# Editing a nanobody against a cyanobacterial helix-turn-helix regulator

The target was a helix-turn-helix transcriptional regulator from Cyanobacteriota: MPKKPDPPSPTEISPLKQLREELGMSQEDFARALGISGQTVSRWELRKNVPTFTVQQMKALERLLQTIGKTILDLPDQL

The starting nanobody, numbered sequentially like the target: DVQLVESGGGLVNPGGSLRLSCAASGRTLSRFVTGWFRQAPGKEREFVVAIFRSITITDAVSLEGRFTISRDNAKNTVYLQINSLRPEDTAVYYCASGNMRSLAIALYPGSYDYWGQGTLVTVSS

A model of the two together, with the target as the first chain:
């Protein structure tokens, strides 16, 4: 077997977690603002579920984005 | 010359499943909001679900998780998977594409600038 160096170990942070931390919010605070459970936020950040938003939740997310000068257009292609 | 072409409709038995397709040309769907609407006879056009990038927008009250949207970027095609079909799901299903700065308005048909011709789904009794 050919000898190869191990690939670098990437540090990957969930784009949703990065957003939440940019907002300065805990998982619990973020969940409360969106009207969802902290468990749901945790599952989204662990990439176990694809995020799905109701219209009410989307309104809440967009209001949070506005507090840091962003819109849904500033979100990465993958959450 | 944006075109949206729906397919996959047909006659199905209650409890069955269908996958509808919306193939686009002239617009890269991954860069725009793609929504599914339906219109039953004698009723107004009703929002089903929409997708933008990896974000899905739904009306959780009316659909009970039976409708799942997805996108295949290589085929420039959006899908609507409909499970546990019921007679009240009988409708013409429309695909639409829109350029929106807010996803909260995705439920409104007026937010979309291009529409397909529709595909008929009939659920027998």
């Amino acid at each position: 077997m050919p000898k190869k160096p191990d690939p670098p170990s990437p540090t990957e942070i969930s784009p949703l977690k990065q957003l939440r931390e940019e907002l300065g919010m805990s998982q619990e605070d973020f969940a409360r603002a969106l009207g969802i459970s902290g468990q749901t936020v945790s599952r989204w950040e662990l990439r176990k579920n694809v995020p799905t938003f109701t219209v009410q939740q989307m309104k809440a997310l967009e209001r949070l984005l506005q507090t840091i000068g962003k819109t849904i257009l500033d979100l990465p292609d993958q959450l | 010359d944006v075109q949206l072409v729906e397919s996959g409709g047909g006659l199905v038995n209650p409890g069955g499943s269908l996958r509808l397709s919306c193939a686009a040309s002239g617009r890269t769907l991954s860069r725009f909001v793609t929504g599914w609407f339906r219109q039953a006879p004698g009723k107004e056009r009703e929002f089903v679900v929409a997708i933008f990038r990896s974000i899905t927008i739904t009306d959780a009250v009316s659909l009970e998780g039976r409708f799942t949207i997805s996108r295949d970027n290589a085929k420039n095609t959006v899908y609507l998977q409909i499970n546990s079909l019921r007679p009240e799901d009988t409708a013409v299903y429309y695909c639409a594409s829109g350029n929106m700065r807010s996803l909260a308005i995705a439920l409104y048909p007026g937010s979309y600038d291009y529409w397909g011709q529709g595909t008929l789904v009939t659920v027998s009794s």

All structures and binding changes here came from a model's predictions of each variant's interface, and none was measured.

## Round 1: I57V and A104G

We began with I57V in CDR2 and A104G in CDR3, which gave a predicted gain and were kept. I57 had only grazed the target's F53, V55 and M58, while the shorter valine packed against V55 and M58. A104 had rested on target K59, whereas glycine just brushed that helix. Smaller residues may have fitted better, though either edit could have been responsible.

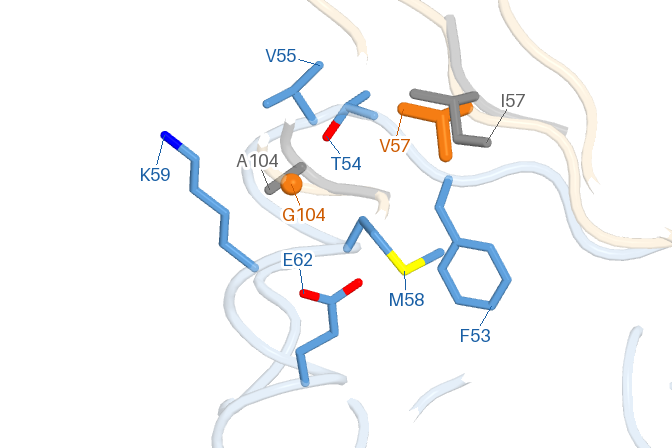
I57V and A104G near target V55, M58, K59 and E62, with old side chains gray, new ones orange and target residues blue. The close-ups each come from a single predicted structure, whose polar contacts are dashed; a bond that most other predictions lack is treated as absent in the text.

## Round 2: T58Y, M100H and I105N

With T58Y, M100H and I105N, the nanobody was more likely to bind, by the model, and became the working design. In CDR2, Y58 preserved threonine's backbone hydrogen bonds to target F53 and V55, and extended its packing from T52 to F53 and T54. In CDR3, H100 reached target L73, where methionine had made no lasting contact, and position 105 engaged nothing before or after. The added packing plausibly helped, but we could not divide the credit.

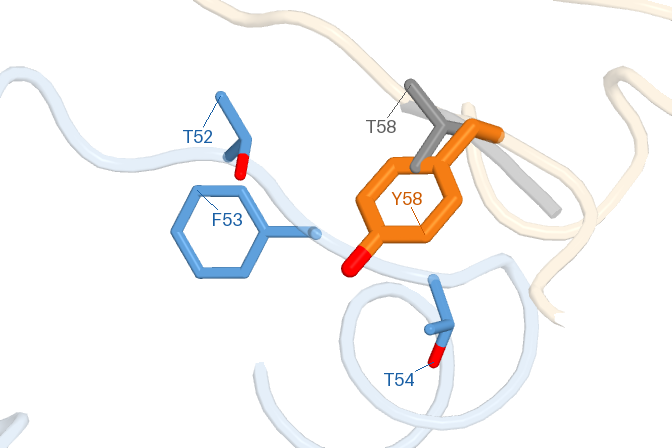
T58Y beside target T52, F53 and T54.

## Round 3: Y58D and S102N

Y58D and S102N brought a large predicted loss and were dropped. The model could not place this variant reliably. Aspartate removed the ring lying against the target's T52–T54 loop, while asparagine replaced a CDR3 serine that had hydrogen-bonded to target E62. Either might have been costly.

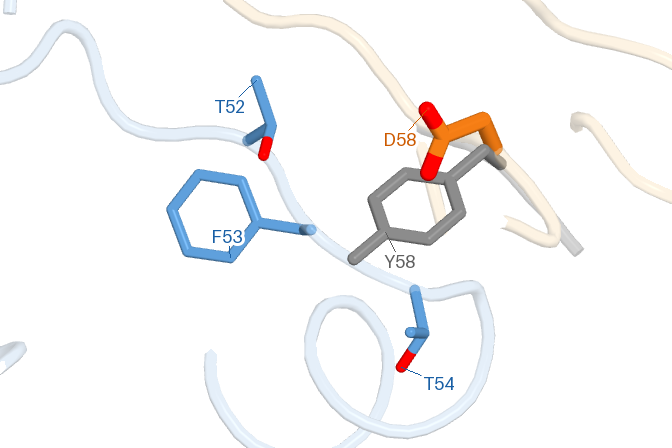
Y58D overlaid on the earlier pose, near target T52, F53 and T54.

## Round 4: L107P

Next came L107P in CDR3, a predicted gain that we carried forward. Leucine and proline both packed against target V55, so the contacts did not explain it. Proline restricts the backbone, and perhaps it steadied the loop while still offering V55 a nonpolar surface.

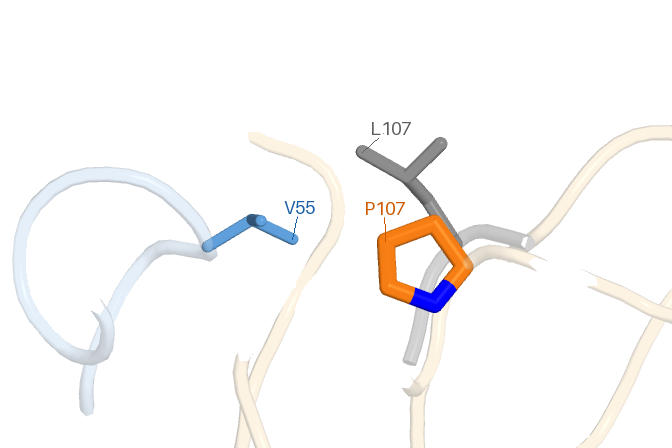
L107P beside target V55.

## Round 5: T56I, Y58W and S102A

The combination of T56I, Y58W and S102A was far less likely to bind, by the model, and was set aside. T56 and Y58 had paired their backbones with the target around F53, and S102 had bonded to target E62. Bulkier side chains might have disturbed that pairing, but without a trustworthy pose we could not tell.

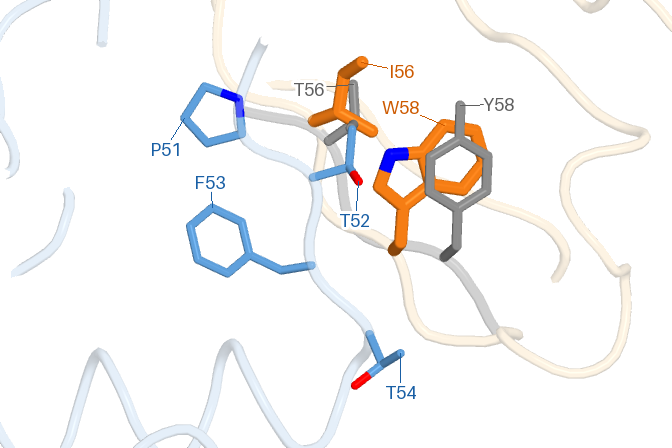
T56I and Y58W overlaid on the earlier pose, near target P51 through T54.

## Round 6: R53N and Y58A

For R53N with Y58A, the predicted loss was large, so the working design stood. R53 in CDR2 had formed a salt bridge with target D77 and hydrogen bonds to the backbone of L73 and L75. Asparagine lacks that charge and reach, and alanine lacks tyrosine's packing surface. No dependable pose emerged to show which mattered more.

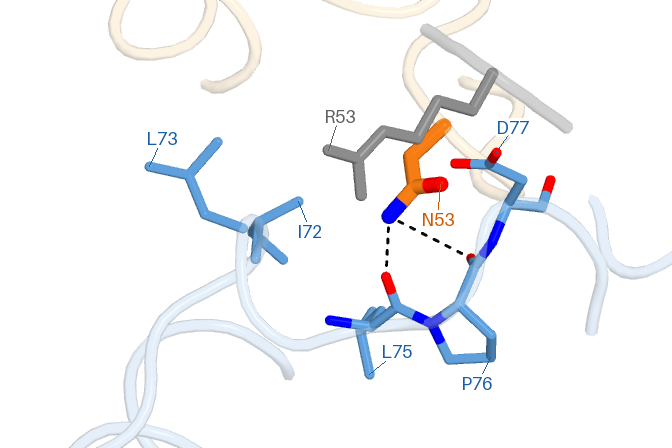
R53N near target L73, L75 and D77.

## Round 7: Y58K

Y58K alone produced a predicted loss and was not kept. Lysine maintained the backbone bonds to target F53 and V55, but packed on T54 where tyrosine had packed on T52. Since those bonds survived, the side chain itself appeared to matter.

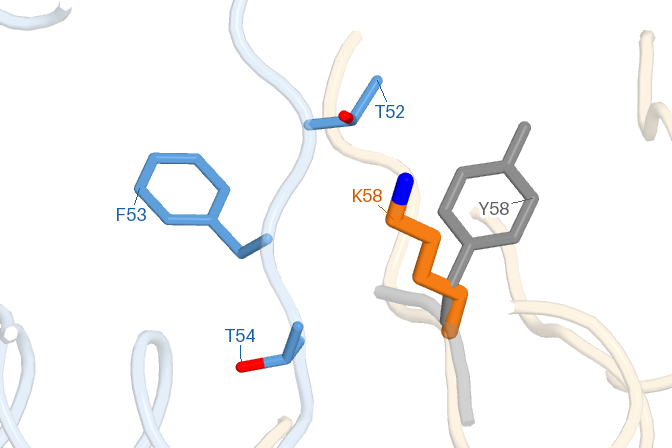
Y58K beside target T52, F53 and T54.

## Round 8: Y112W

Y112W in CDR3 made binding more likely, by the model, and joined the working design. Neither aromatic residue touched the target consistently, leaving the contacts no explanation to offer. The larger ring may have supported the loop from within the nanobody.

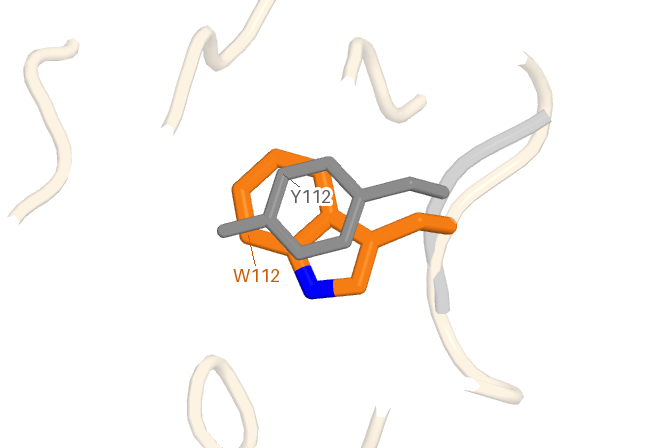
Y112W, with no target residue close enough to draw.

## Round 9: Y58P

Y58P led to a large predicted loss, and we kept tyrosine. By now, Y58's steady contacts were just its backbone bonds to target F53 and V55. The variant's pose was uncertain, but proline has no amide hydrogen to donate and probably disrupted that pairing.

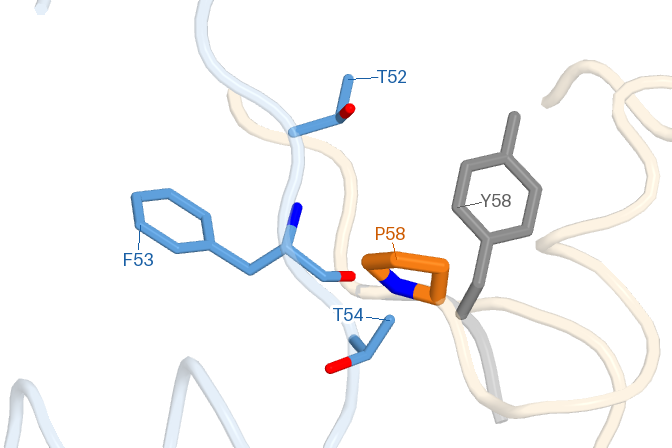
Y58P overlaid on the earlier pose, near target T52, F53 and T54.

## Round 10: Y108L

With Y108L in CDR3, predicted binding was essentially unchanged, and the edit was not adopted. Neither side chain made lasting contact with the target, which suggested that the ring was dispensable here.

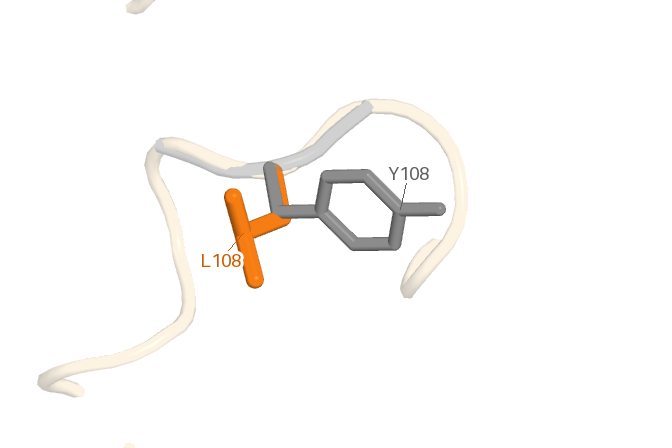
Y108L with the old binder overlaid on the new pose, and no target residue close enough to draw.

## Round 11: F52S, S54N and G104Q

Together, F52S, S54N and G104Q left the nanobody much less likely to bind, by the model, and were discarded. In CDR2, F52 had covered target I72 and L73, and S54 had hydrogen-bonded to the backbone of D77 and L79. G104's backbone had bonded to target E62. Losing a hydrophobic ring or crowding either small residue could explain the result, but the model found no convincing pose.

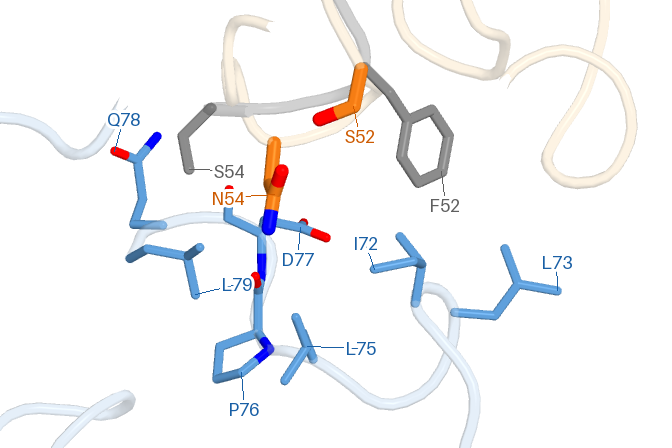
F52S and S54N overlaid on the earlier pose, near target I72, L73, D77 and L79.

## Round 12: H100I and G104K

H100I and G104K gave a large predicted loss and went no further. I100 reached target I72 as well as L73, and K104 replaced glycine's backbone bond to target E62 with a salt bridge. That sounded attractive, but look at what disappeared: the binder's S102 lost its bond to E62, L103 left target M58, and I55 left target L79. The new contacts seemed to come at the expense of the wider fit.

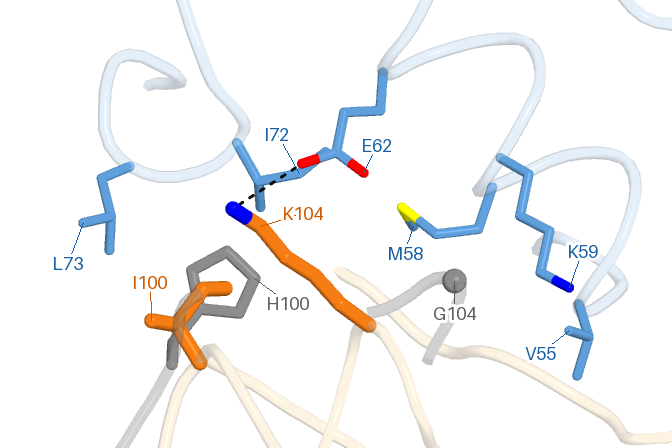
H100I and G104K near target E62, I72 and L73.

## Round 13: Y58G

The model judged Y58G far less likely to bind, so tyrosine stayed. The nanobody adopted a different pose, with G58 bonding to target Q66 instead of F53 and V55. Glycine can form backbone bonds, but its flexibility and missing side chain may have made the original pairing less favorable.

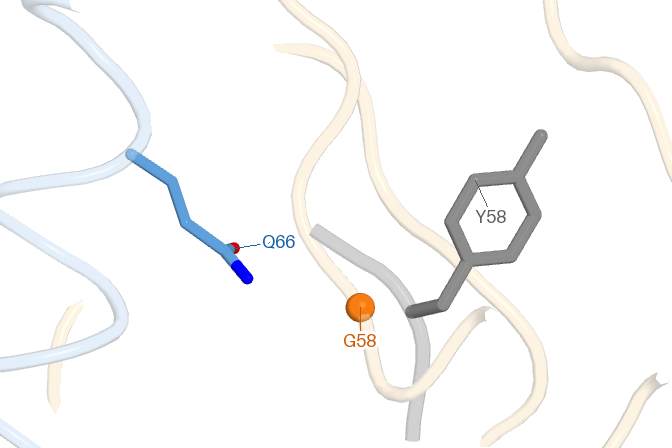
Y58G near target Q66, with the old binder overlaid on the new pose.

## Round 14: F32Y

F32Y in CDR1 yielded neither a clear predicted gain nor a loss, and was left out. With or without the hydroxyl, this ring had no steady partner on the target.

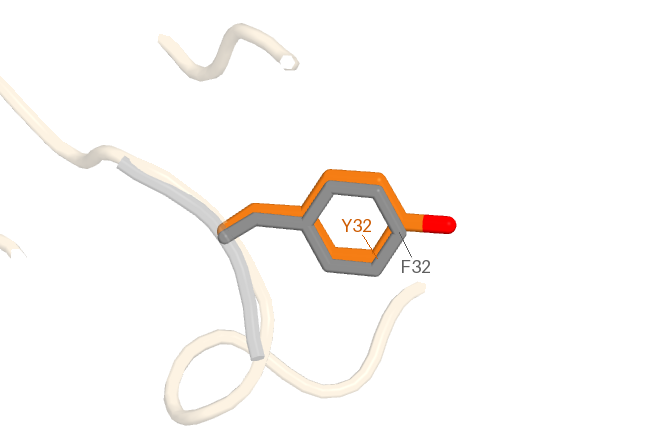
F32Y, with no target residue close enough to draw.

## Round 15: S102A and G110S

S102A and G110S, both in CDR3, left the modelled likelihood of binding about level and were not retained. Target E62 lost its hydrogen bonds to S102 and the backbone of L103, while position 110 remained out of contact. Meanwhile, the binder's I55 gained packing on target I72, and V57 on target F53. That may have compensated, so the serine's bond did not look essential.

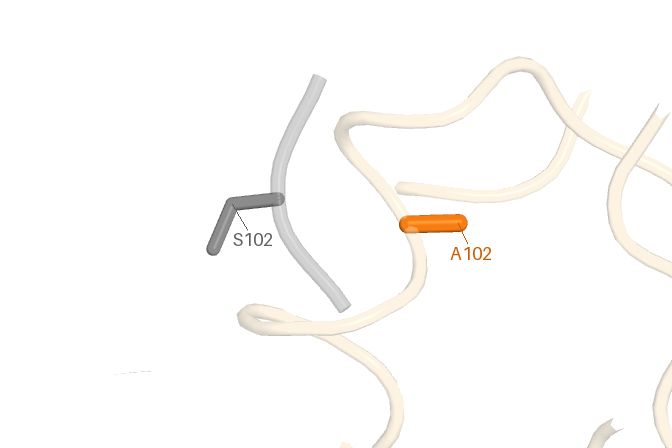
S102A with the old binder overlaid on the new pose, and no target residue close enough to draw.

## Round 16: R53L, Y58F and S102N

R53L, Y58F and S102N amounted to a large predicted loss, and the working design held. Leucine could not reproduce arginine's salt bridge to target D77, phenylalanine removed Y58's hydroxyl, and asparagine altered a partner of target E62. With no reliable pose and three simultaneous edits, we could not single out a cause.

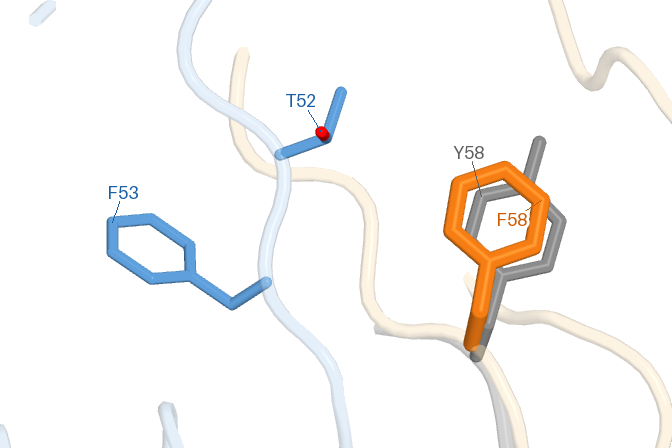
Y58F near target T52 and F53.

## The resulting design

The best design overall came from round 8 and carried I57V, T58Y, M100H, A104G, I105N, L107P and Y112W. By the model, it was far more likely to bind than the start, and its interface was predicted with confidence.

Its sequence was: DVQLVESGGGLVNPGGSLRLSCAASGRTLSRFVTGWFRQAPGKEREFVVAIFRSITVYDAVSLEGRFTISRDNAKNTVYLQINSLRPEDTAVYYCASGNHRSLGNAPYPGSWDYWGQGTLVTVSS

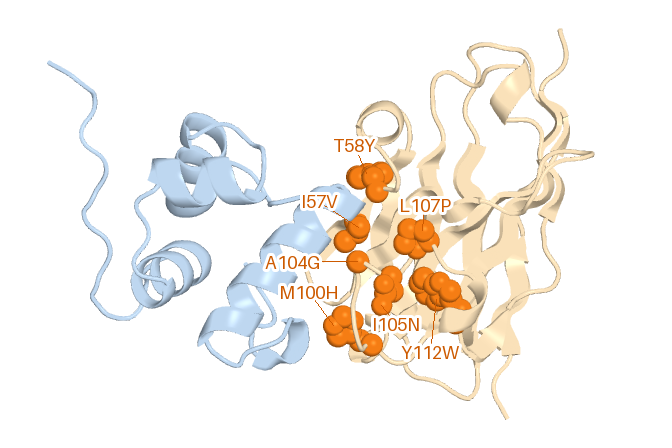
The final complex, with the target pale blue, the binder pale orange and side chains that differ from the start as orange spheres.

## What the predictions favored

So what did this target want? The predictions favored a CDR2 that paired with its backbone, through T56 and Y58 at target F53 and V55, and through S54 at target D77. Tyrosine was preferred at binder position 58, where lysine, and especially proline and glycine, were edits to avoid. R53 supplied a long, positive side chain for target D77, although it was never edited alone.

Around that pairing, the favored design offered mostly nonpolar packing. F52, H100 and L103 covered the target's I72–L73 patch, and I55 met target F53 and L79. V57 and L103 lay against target M58, while V57, P107 and framework F47 gathered on target V55.

Near target E62, the predictions leaned toward small residues, with glycine at 104 and serine or alanine at 102. Every variant with something larger at either position fared much worse, though always alongside other edits. Away from the interface, they favored tryptophan at 112. Above all, they favored preserving the backbone pairing and surrounding packing over a new salt bridge gained at the cost of existing contacts.